Biochemist: What surface of the target does the binder cover, and what are the starting sequences?

Structural biologist: It covers a patch of strands, loops and neighbouring helices on coenzyme PQQ synthesis protein D (PqqD) from Clostridia. The binder is an antibody Fv.

Biochemist: The target sequence is: MKLKKEFLCHTTDQEAMLVPTGRAGFAGLVRGNKTLGIILNLLEKETTEAEIIAAMKARFDAPEEVLARDVRTALQNLRDVGALAE

The starting Fv is: VH: EVQLVESGGGVVQPGRSLRLSCAASGFTFSDYDMHWVRQAPGKGPEWVAVILRSGGLTHSADSVKGRFTISRDNSFNTLYLQMNSLGPEDTAVYYCARARHYESGVNLYDYFDFWGQGTLVTVSS VL: QSVLTQPPSVSGAPGQRVTISCTGSSSNPGYLNYVHWYQQLPGRAPKLLIFDNNRSSSGVPDRFSGSKSGTSASLAITGLQTEDEAYYYCQSNYALIVSAVFGGGTKVTVL

Computed backbone of the complex, before any changes:
Amino acid sequence: MKLKKEFLCHTTDQEAMLVPTGRAGFAGLVRGNKTLGIILNLLEKETTEAEIIAAMKARFDAPEEVLARDVRTALQNLRDVGALAE
Amino acid sequence: EVQLVESGGGVVQPGRSLRLSCAASGFTFSDYDMHWVRQAPGKGPEWVAVILRSGGLTHSADSVKGRFTISRDNSFNTLYLQMNSLGPEDTAVYYCARARHYESGVNLYDYFDFWGQGTLVTVSS
Amino acid sequence: QSVLTQPPSVSGAPGQRVTISCTGSSSNPGYLNYVHWYQQLPGRAPKLLIFDNNRSSSGVPDRFSGSKSGTSASLAITGLQTEDEAYYYCQSNYALIVSAVFGGGTKVTVL
């Protein structure tokens, strides 16, 4: 899975935005925290849910079940707006 | 004391432009995302646009996309709304609103802890 | 396209309890998140009363309280006073979109 090319990812050290281009088929703006930003950056290339969770474990001192839930929720939300190529 | 003061409203003909301003004081303006929210006579509020605290990213409602541009000048603590190609459906009181947000999972969602008193825009021939 | 649904009006005598519902439509899944409430006195801007379903904004009297169950939220006013006569709006967000969505408003009339 990866982000569709019609969506542009913008991140800062505190938050993230996913901005659709005119051909994305979604007219809204997705906004999230730093965790979403890292997930979006990892999705710029082909990856898997397991690889994303592993990368999150390397960056955050948090329980794996919290990181896994955040990753699953983020991926489902991106599917719902049509931003993932699977 | 937090204050938000809108200006620039008035009566204009269809197809014309207006520029609204919102002067902010009593808080660190550059720490807050800012919104425009409008309220047509007898209606509930309608969200118009957001600009993030850095000023680099914006988003507008579909009803105004391509016609309205939100901007900010953090050195002058001022929020702007450039409104082009105005029609009767744009008639409303326009409010400047300061955003707070909460996290739900990894997403951020805004609510508005302070509103200005608004400026009336009337579009009529 | 989806709006939050509120009753157009409720009324009560001074000292009574009134409640205002705010219900998401089946097409607004973002309503599963937090709901916020605003009071709008006649001729005034909206003022934040309740945020995050049930947390009071600064200076809000204890007689105002919020709750949420599933896709339905409620604002309660106990000990109703004449100055509580106003419009009340709920607000939430679409699930993934920055944009706020508001209810159509409820007029509270004090008899």

How should I read the results?

Structural biologist: Every structure and binding outcome here is computed, not measured. Numbering is sequential along each chain, rather than by an antibody scheme. Binder residues carry VH or VL; the others belong to the target. Each candidate is built on the best design so far and compared with it.

Biochemist: What does VH L108E, in CDR-H3, do?

Structural biologist: It is predicted to weaken binding. The leucine lies against Arg31, Gly32 and Asn33, with a backbone hydrogen bond to Arg31. Glutamate keeps that bond and adds a salt bridge to Arg31. But VH Asp33 and VH Asp110 already pair with that arginine, so another acid may not repay the cost of burial.

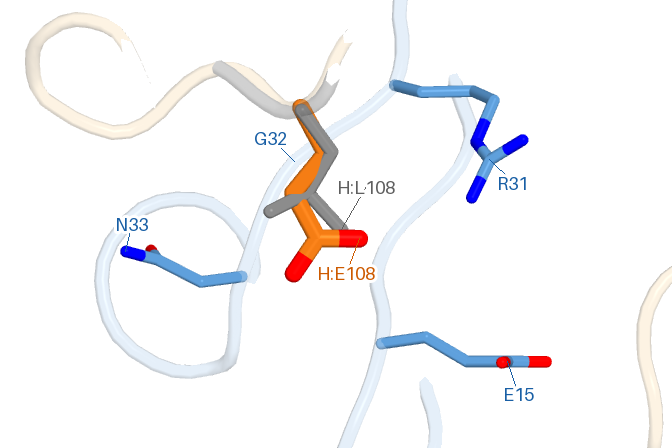
VH L108E near target Arg31, Gly32 and Asn33, with the old side chain gray, the new one orange and target residues blue. These views use one predicted model apiece and draw its polar contacts as dashes; the text counts only contacts that most of the models share.

Biochemist: And VL L96V, in CDR-L3?

Structural biologist: Predicted affinity is essentially unchanged. Valine touches Asn77 and Val81 on a target helix, as leucine does, although VL Ile97 loses contact with Gly28. The leucine stays.

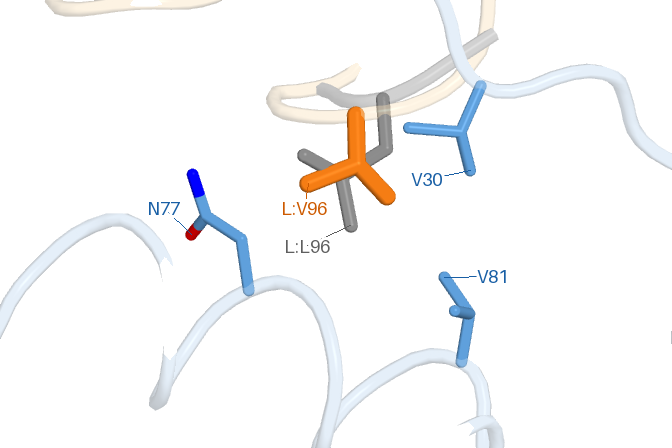
VL L96V near target Val30, Asn77 and Val81.

Biochemist: What about VH H59W with VH L108H?

Structural biologist: The pair is expected to hurt badly. VH His59, in CDR-H2, normally rests on Gly28 and Leu29, and VH Leu108 on Arg31 through Asn33. The mutant has no reliable docked arrangement, so I cannot describe new contacts or blame either mutation alone.

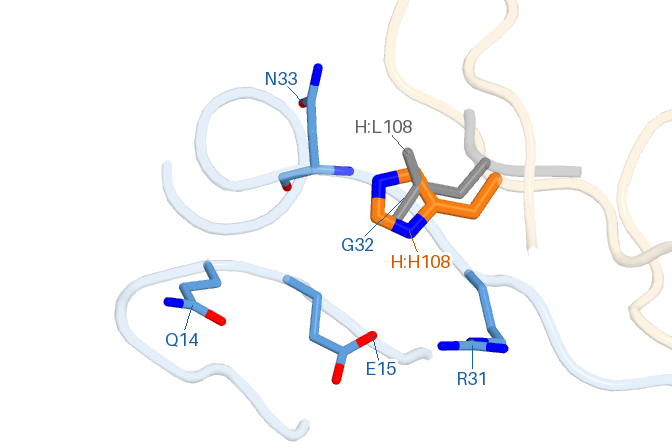
VH L108H near target Glu15, Arg31, Gly32 and Asn33.

Biochemist: How do VH L57V and VH L108V fare together?

Structural biologist: Predicted binding stays about level. In CDR-H2, VH Val57 keeps Met17 but trades His10 for Leu29. VH Val108 preserves the leucine's contacts, and VH His101 gains a hydrogen bond to Arg31. The smaller hydrophobic pair seems tolerated, but is not kept.

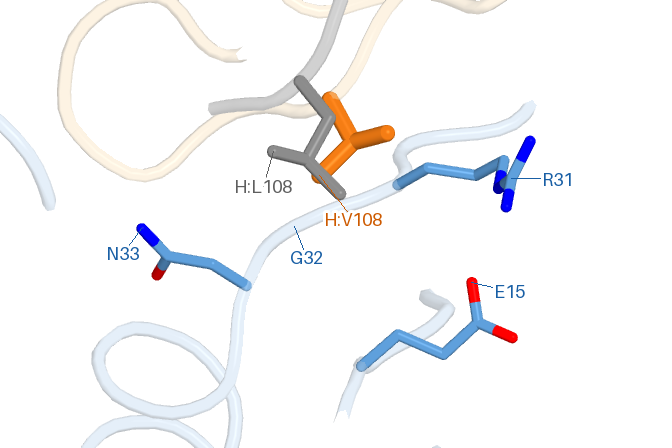
VH L108V near target Arg31, Gly32 and Asn33.

Biochemist: What happens with VH E103Q?

Structural biologist: Predicted affinity is lower. This CDR-H3 glutamate packs against Asn33 and hydrogen-bonds to it, whereas glutamine only grazes it. The salt bridge from VH Arg53 to Glu15 also disappears. The charged carboxylate may be the better hydrogen-bond acceptor here.

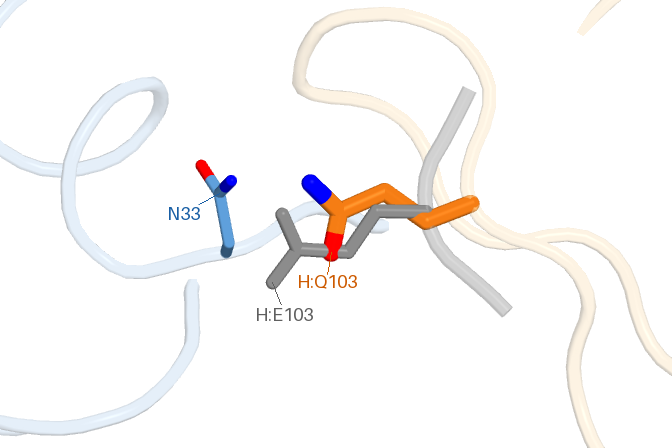
VH E103Q beside target Asn33.

Biochemist: And VH R53W, in CDR-H2?

Structural biologist: It is predicted to weaken binding sharply. Arginine pairs with Glu15, despite sitting near the positive Arg31. Tryptophan cannot form that salt bridge, and the model finds no convincing placement for the complex.

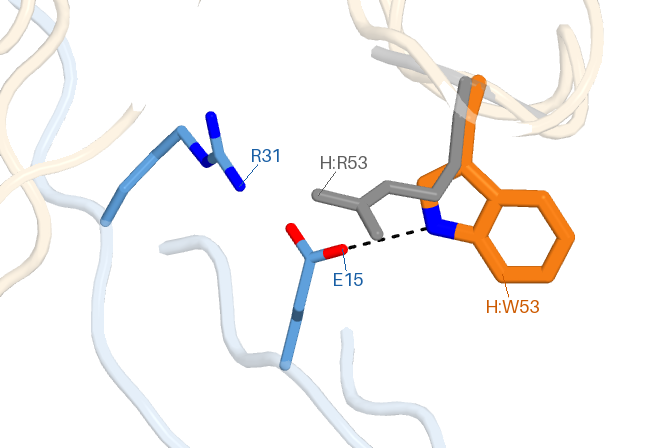
VH R53W near target Glu15 and Arg31.

Biochemist: What about VH R53G?

Structural biologist: That is expected to hurt. Glycine gives up the salt bridge and makes no lasting target contact. Since both large and tiny replacements lose ground, pairing with Glu15 probably outweighs any repulsion from Arg31.

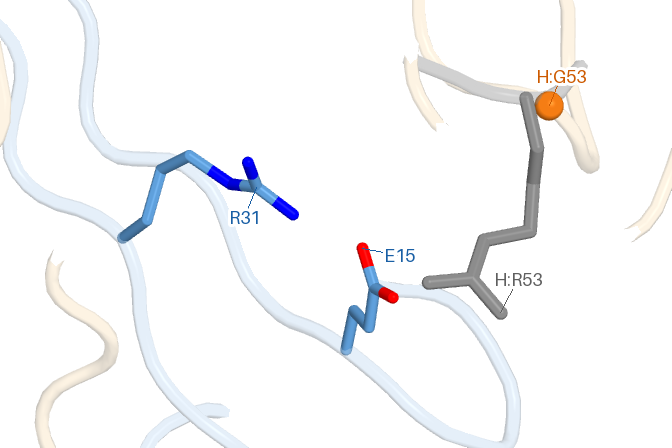
VH R53G near target Glu15 and Arg31.

Biochemist: What comes of VH L52R with VH H101N?

Structural biologist: Predicted affinity is much lower. VH Leu52, in CDR-H2, sits against Met17 and Arg31, while VH His101, in CDR-H3, just brushes Arg31. The mutant's binding geometry is uncertain. A positive charge beside Arg31 could be unfavourable, but the two effects cannot be separated.

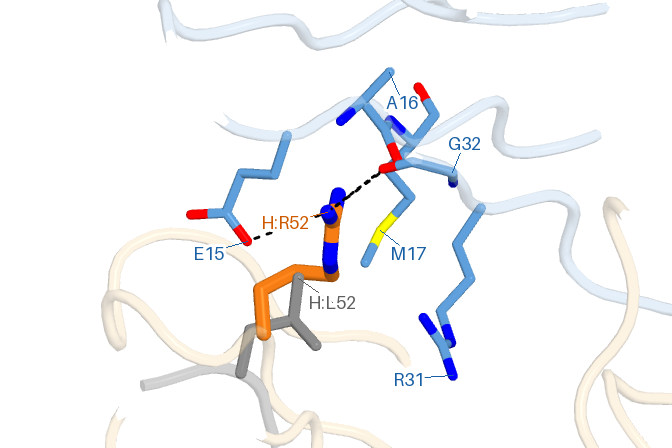
VH L52R near target Glu15, Met17 and Arg31.

Biochemist: And VH L57F with VH N107Y?

Structural biologist: Together they are predicted to strengthen binding. VH Phe57 keeps His10 and Met17 and reaches Val19. In CDR-H3, VH Tyr107 gives up asparagine's hydrogen bond to the Arg31 backbone, retains one to Asn77, and packs against Val30, Leu36 and Asn77. Both rings plausibly cover more nonpolar surface, though neither can take sole credit. This becomes the best design so far.

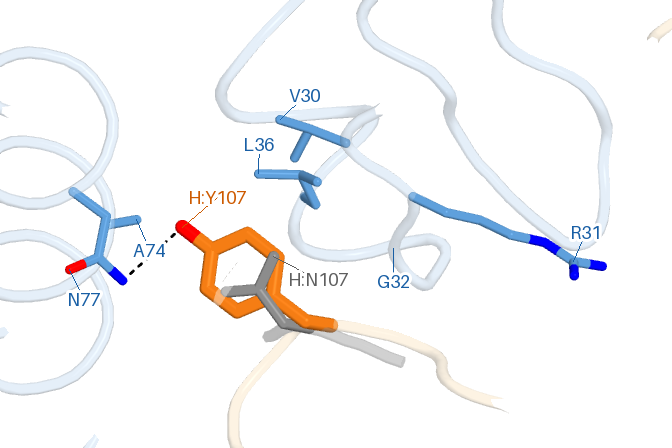
VH N107Y among target Val30, Arg31, Leu36 and Asn77.

Biochemist: How about VH D33E with VH V106W?

Structural biologist: This candidate is expected to hurt. In CDR-H1, VH Glu33 keeps the Arg31 salt bridge but lies near the negative Glu15. In CDR-H3, VH Trp106 retains valine's backbone bond to Asn33 and packing on Thr35 and Leu36, and extends to Ile39, Met56, Asp70, Val71 and Ala74. Elsewhere, VH Tyr107 gains a bond to the Ala74 backbone and VH Leu108 loses Asn33. Repulsion or crowding might outweigh the added contact, but the cause is unresolved.

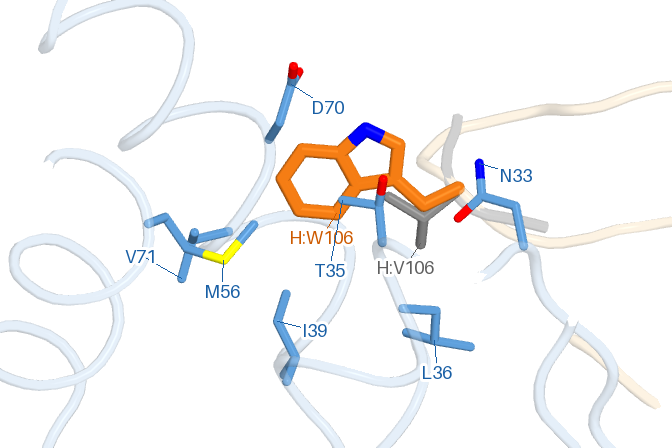
VH V106W near target Asn33, Thr35, Leu36, Ile39, Met56, Asp70 and Val71.

Biochemist: What does VH L108Y do?

Structural biologist: Predicted affinity drops. Tyrosine retains the leucine's contacts, which now include Glu15, and adds a hydrogen bond to the Gln14 backbone. VH Tyr107 also engages Ala74. These contacts do not explain the loss, though the variants tried suggest this site prefers a modest aliphatic side chain.

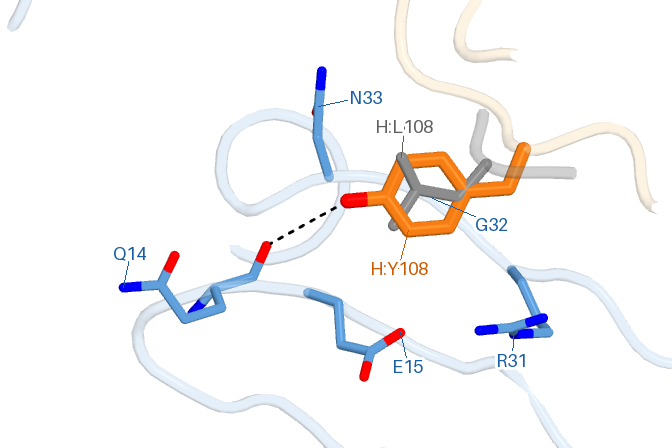
VH L108Y near target Gln14, Glu15, Arg31 and Asn33.

Biochemist: And VH F57K?

Structural biologist: It is predicted to weaken binding. Phenylalanine spans His10, Met17 and Val19, while lysine touches only Met17. A flexible, charged chain is probably a poorer cover for this largely nonpolar strand surface.

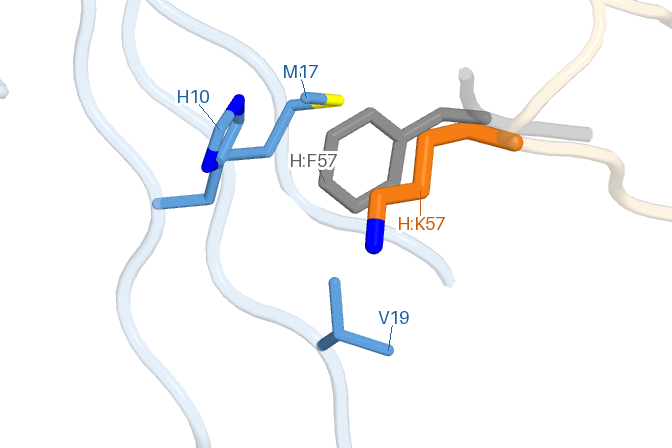
VH F57K near target His10, Met17 and Val19.

Biochemist: What about VH V106G?

Structural biologist: That is expected to hurt severely. Valine packs against Thr35 and Leu36 while its backbone bonds to Asn33. With glycine, no dependable complex emerges. Removing the side chain may both sacrifice packing and loosen the loop.

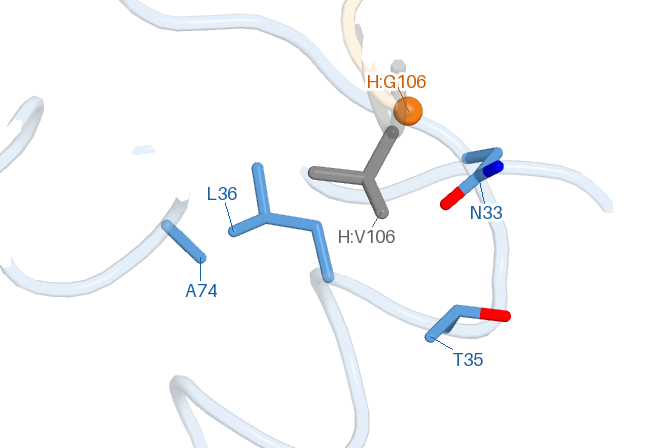
VH V106G near target Asn33, Thr35 and Leu36.

Biochemist: How does VL L96F fare?

Structural biologist: Predicted affinity is higher. Leucine at this stage touches only Asn77, whereas phenylalanine also reaches Val30, Leu78 and Val81. The ring seems to fill a hydrophobic space between strand and helix that the smaller residues leave open. Elsewhere, VH His59 and VH Lys65 gain contacts with Ala27 and VH Leu52 with Arg31, while VH Leu108 loses Asn33. The mutation joins the best design so far.

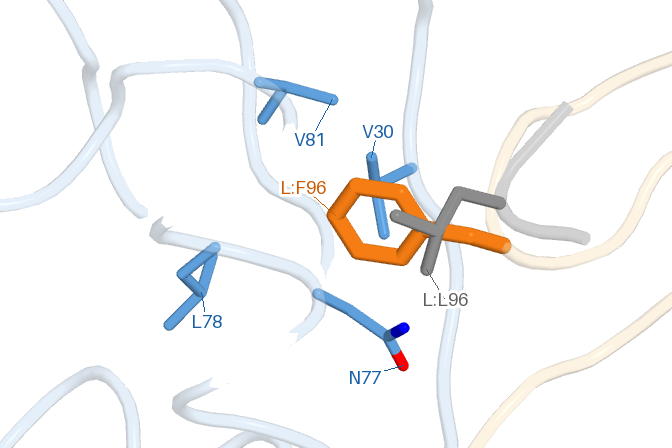
VL L96F among target Val30, Asn77, Leu78 and Val81.

Biochemist: And its neighbour, VL I97Y?

Structural biologist: Predicted binding is far weaker. Isoleucine rests on Phe26, but tyrosine lies against Gly28 and Leu29 instead, and VL Phe96 loses Leu78. The larger ring may fit poorly against this target loop and disturb the adjacent packing.

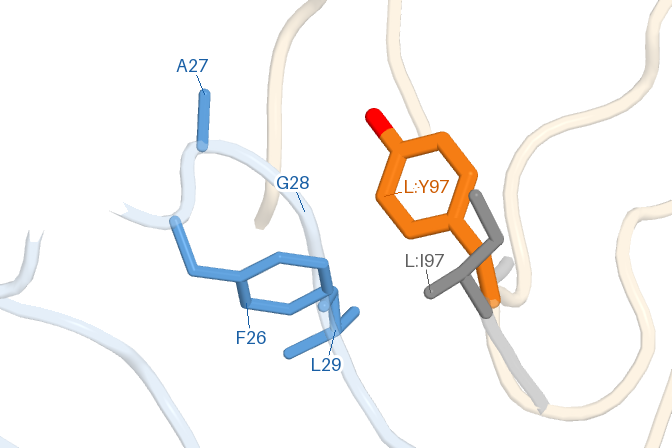
VL I97Y beside target Phe26, Gly28 and Leu29.

Biochemist: What happens with VH S54V, in CDR-H2?

Structural biologist: It is expected to help. Serine has no consistent target contact, while valine meets Met17. VH Phe57 also gains Leu29, although VL Val98 loses Arg31. Valine probably extends the hydrophobic cluster around Met17, and it is carried forward.

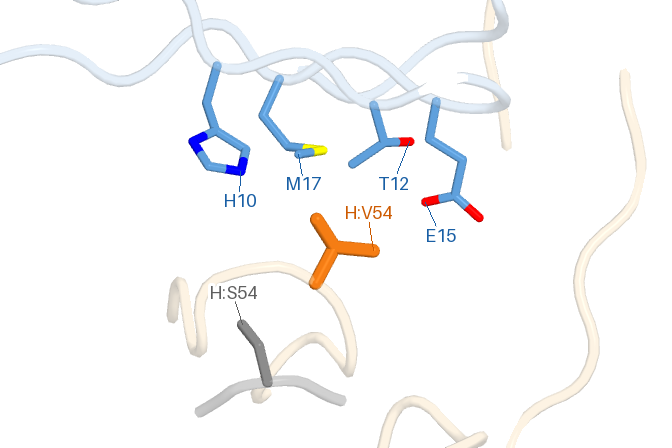
VH S54V near target His10, Thr12, Glu15 and Met17, with the old binder laid onto the new pose.

Biochemist: And VH D33N with VH V106T?

Structural biologist: The combination is predicted to weaken binding. VH Asn33 loses aspartate's salt bridge and hardly reaches Arg31. VH Thr106 keeps valine's backbone bond to Asn33 and its contacts with Thr35, Leu36 and Asp70. The lost charge pair is a plausible cause, but the more polar threonine could contribute.

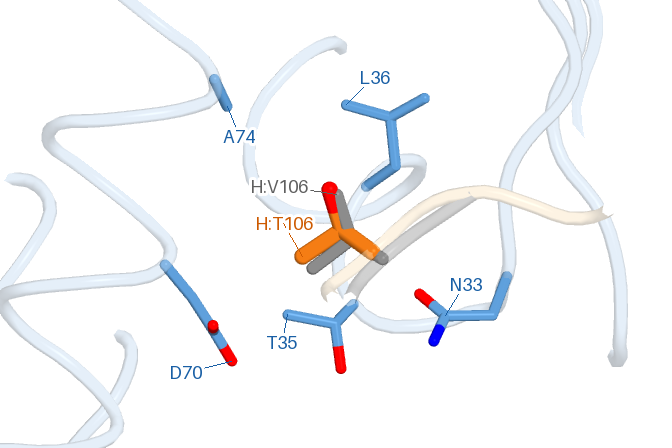
VH V106T near target Asn33, Thr35, Leu36 and Asp70.

Biochemist: Which design comes out best overall?

Structural biologist: The one carrying VH S54V, VH L57F, VH N107Y and VL L96F. Its predicted affinity is much higher than the start's, and its interface is modelled with confidence.

Its sequences are: VH: EVQLVESGGGVVQPGRSLRLSCAASGFTFSDYDMHWVRQAPGKGPEWVAVILRVGGFTHSADSVKGRFTISRDNSFNTLYLQMNSLGPEDTAVYYCARARHYESGVYLYDYFDFWGQGTLVTVSS VL: QSVLTQPPSVSGAPGQRVTISCTGSSSNPGYLNYVHWYQQLPGRAPKLLIFDNNRSSSGVPDRFSGSKSGTSASLAITGLQTEDEAYYYCQSNYAFIVSAVFGGGTKVTVL

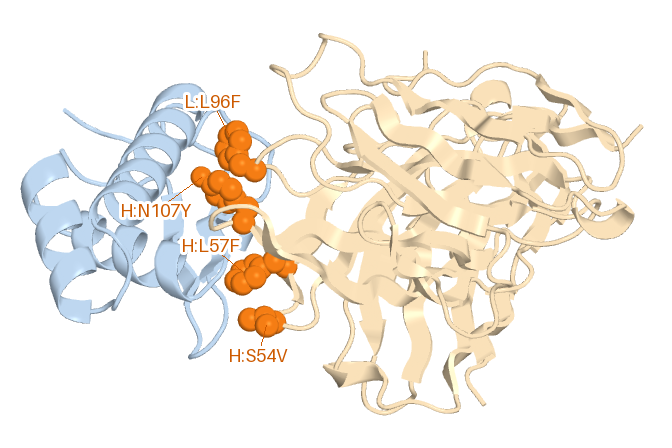
The whole final complex, with the target pale blue, the binder pale orange and side chains that differ from the start as orange spheres.

Biochemist: So what does this target want from a binder?

Structural biologist: The predictions favor hydrophobic packing on both sides of a polar centre. On one side, VH Leu52, VH Val54 and VH Phe57 surround Met17. On the other, aromatic VH Tyr107 and VL Phe96 cover Val30 and the helices around Leu36, Asn77 and Val81.

For the polar contacts, they favor keeping VH Asp33 and VH Asp110 against Arg31, VH Arg53 against Glu15, and VH Glu103 against Asn33. Modest aliphatic residues suit VH Val106, VH Leu108 and VL Val98, whose backbones bond to Asn33, Arg31 and Leu29 respectively, and also VL Ile97 beside Phe26.

They argue against lysine at VH 57, glutamate or tyrosine at VH 108, tyrosine at VL 97, glycine at VH 106, and removing the charge at VH 53 or VH 103. Added bulk looks useful where there is nonpolar surface left to cover, but extra contacts alone do not ensure stronger predicted binding.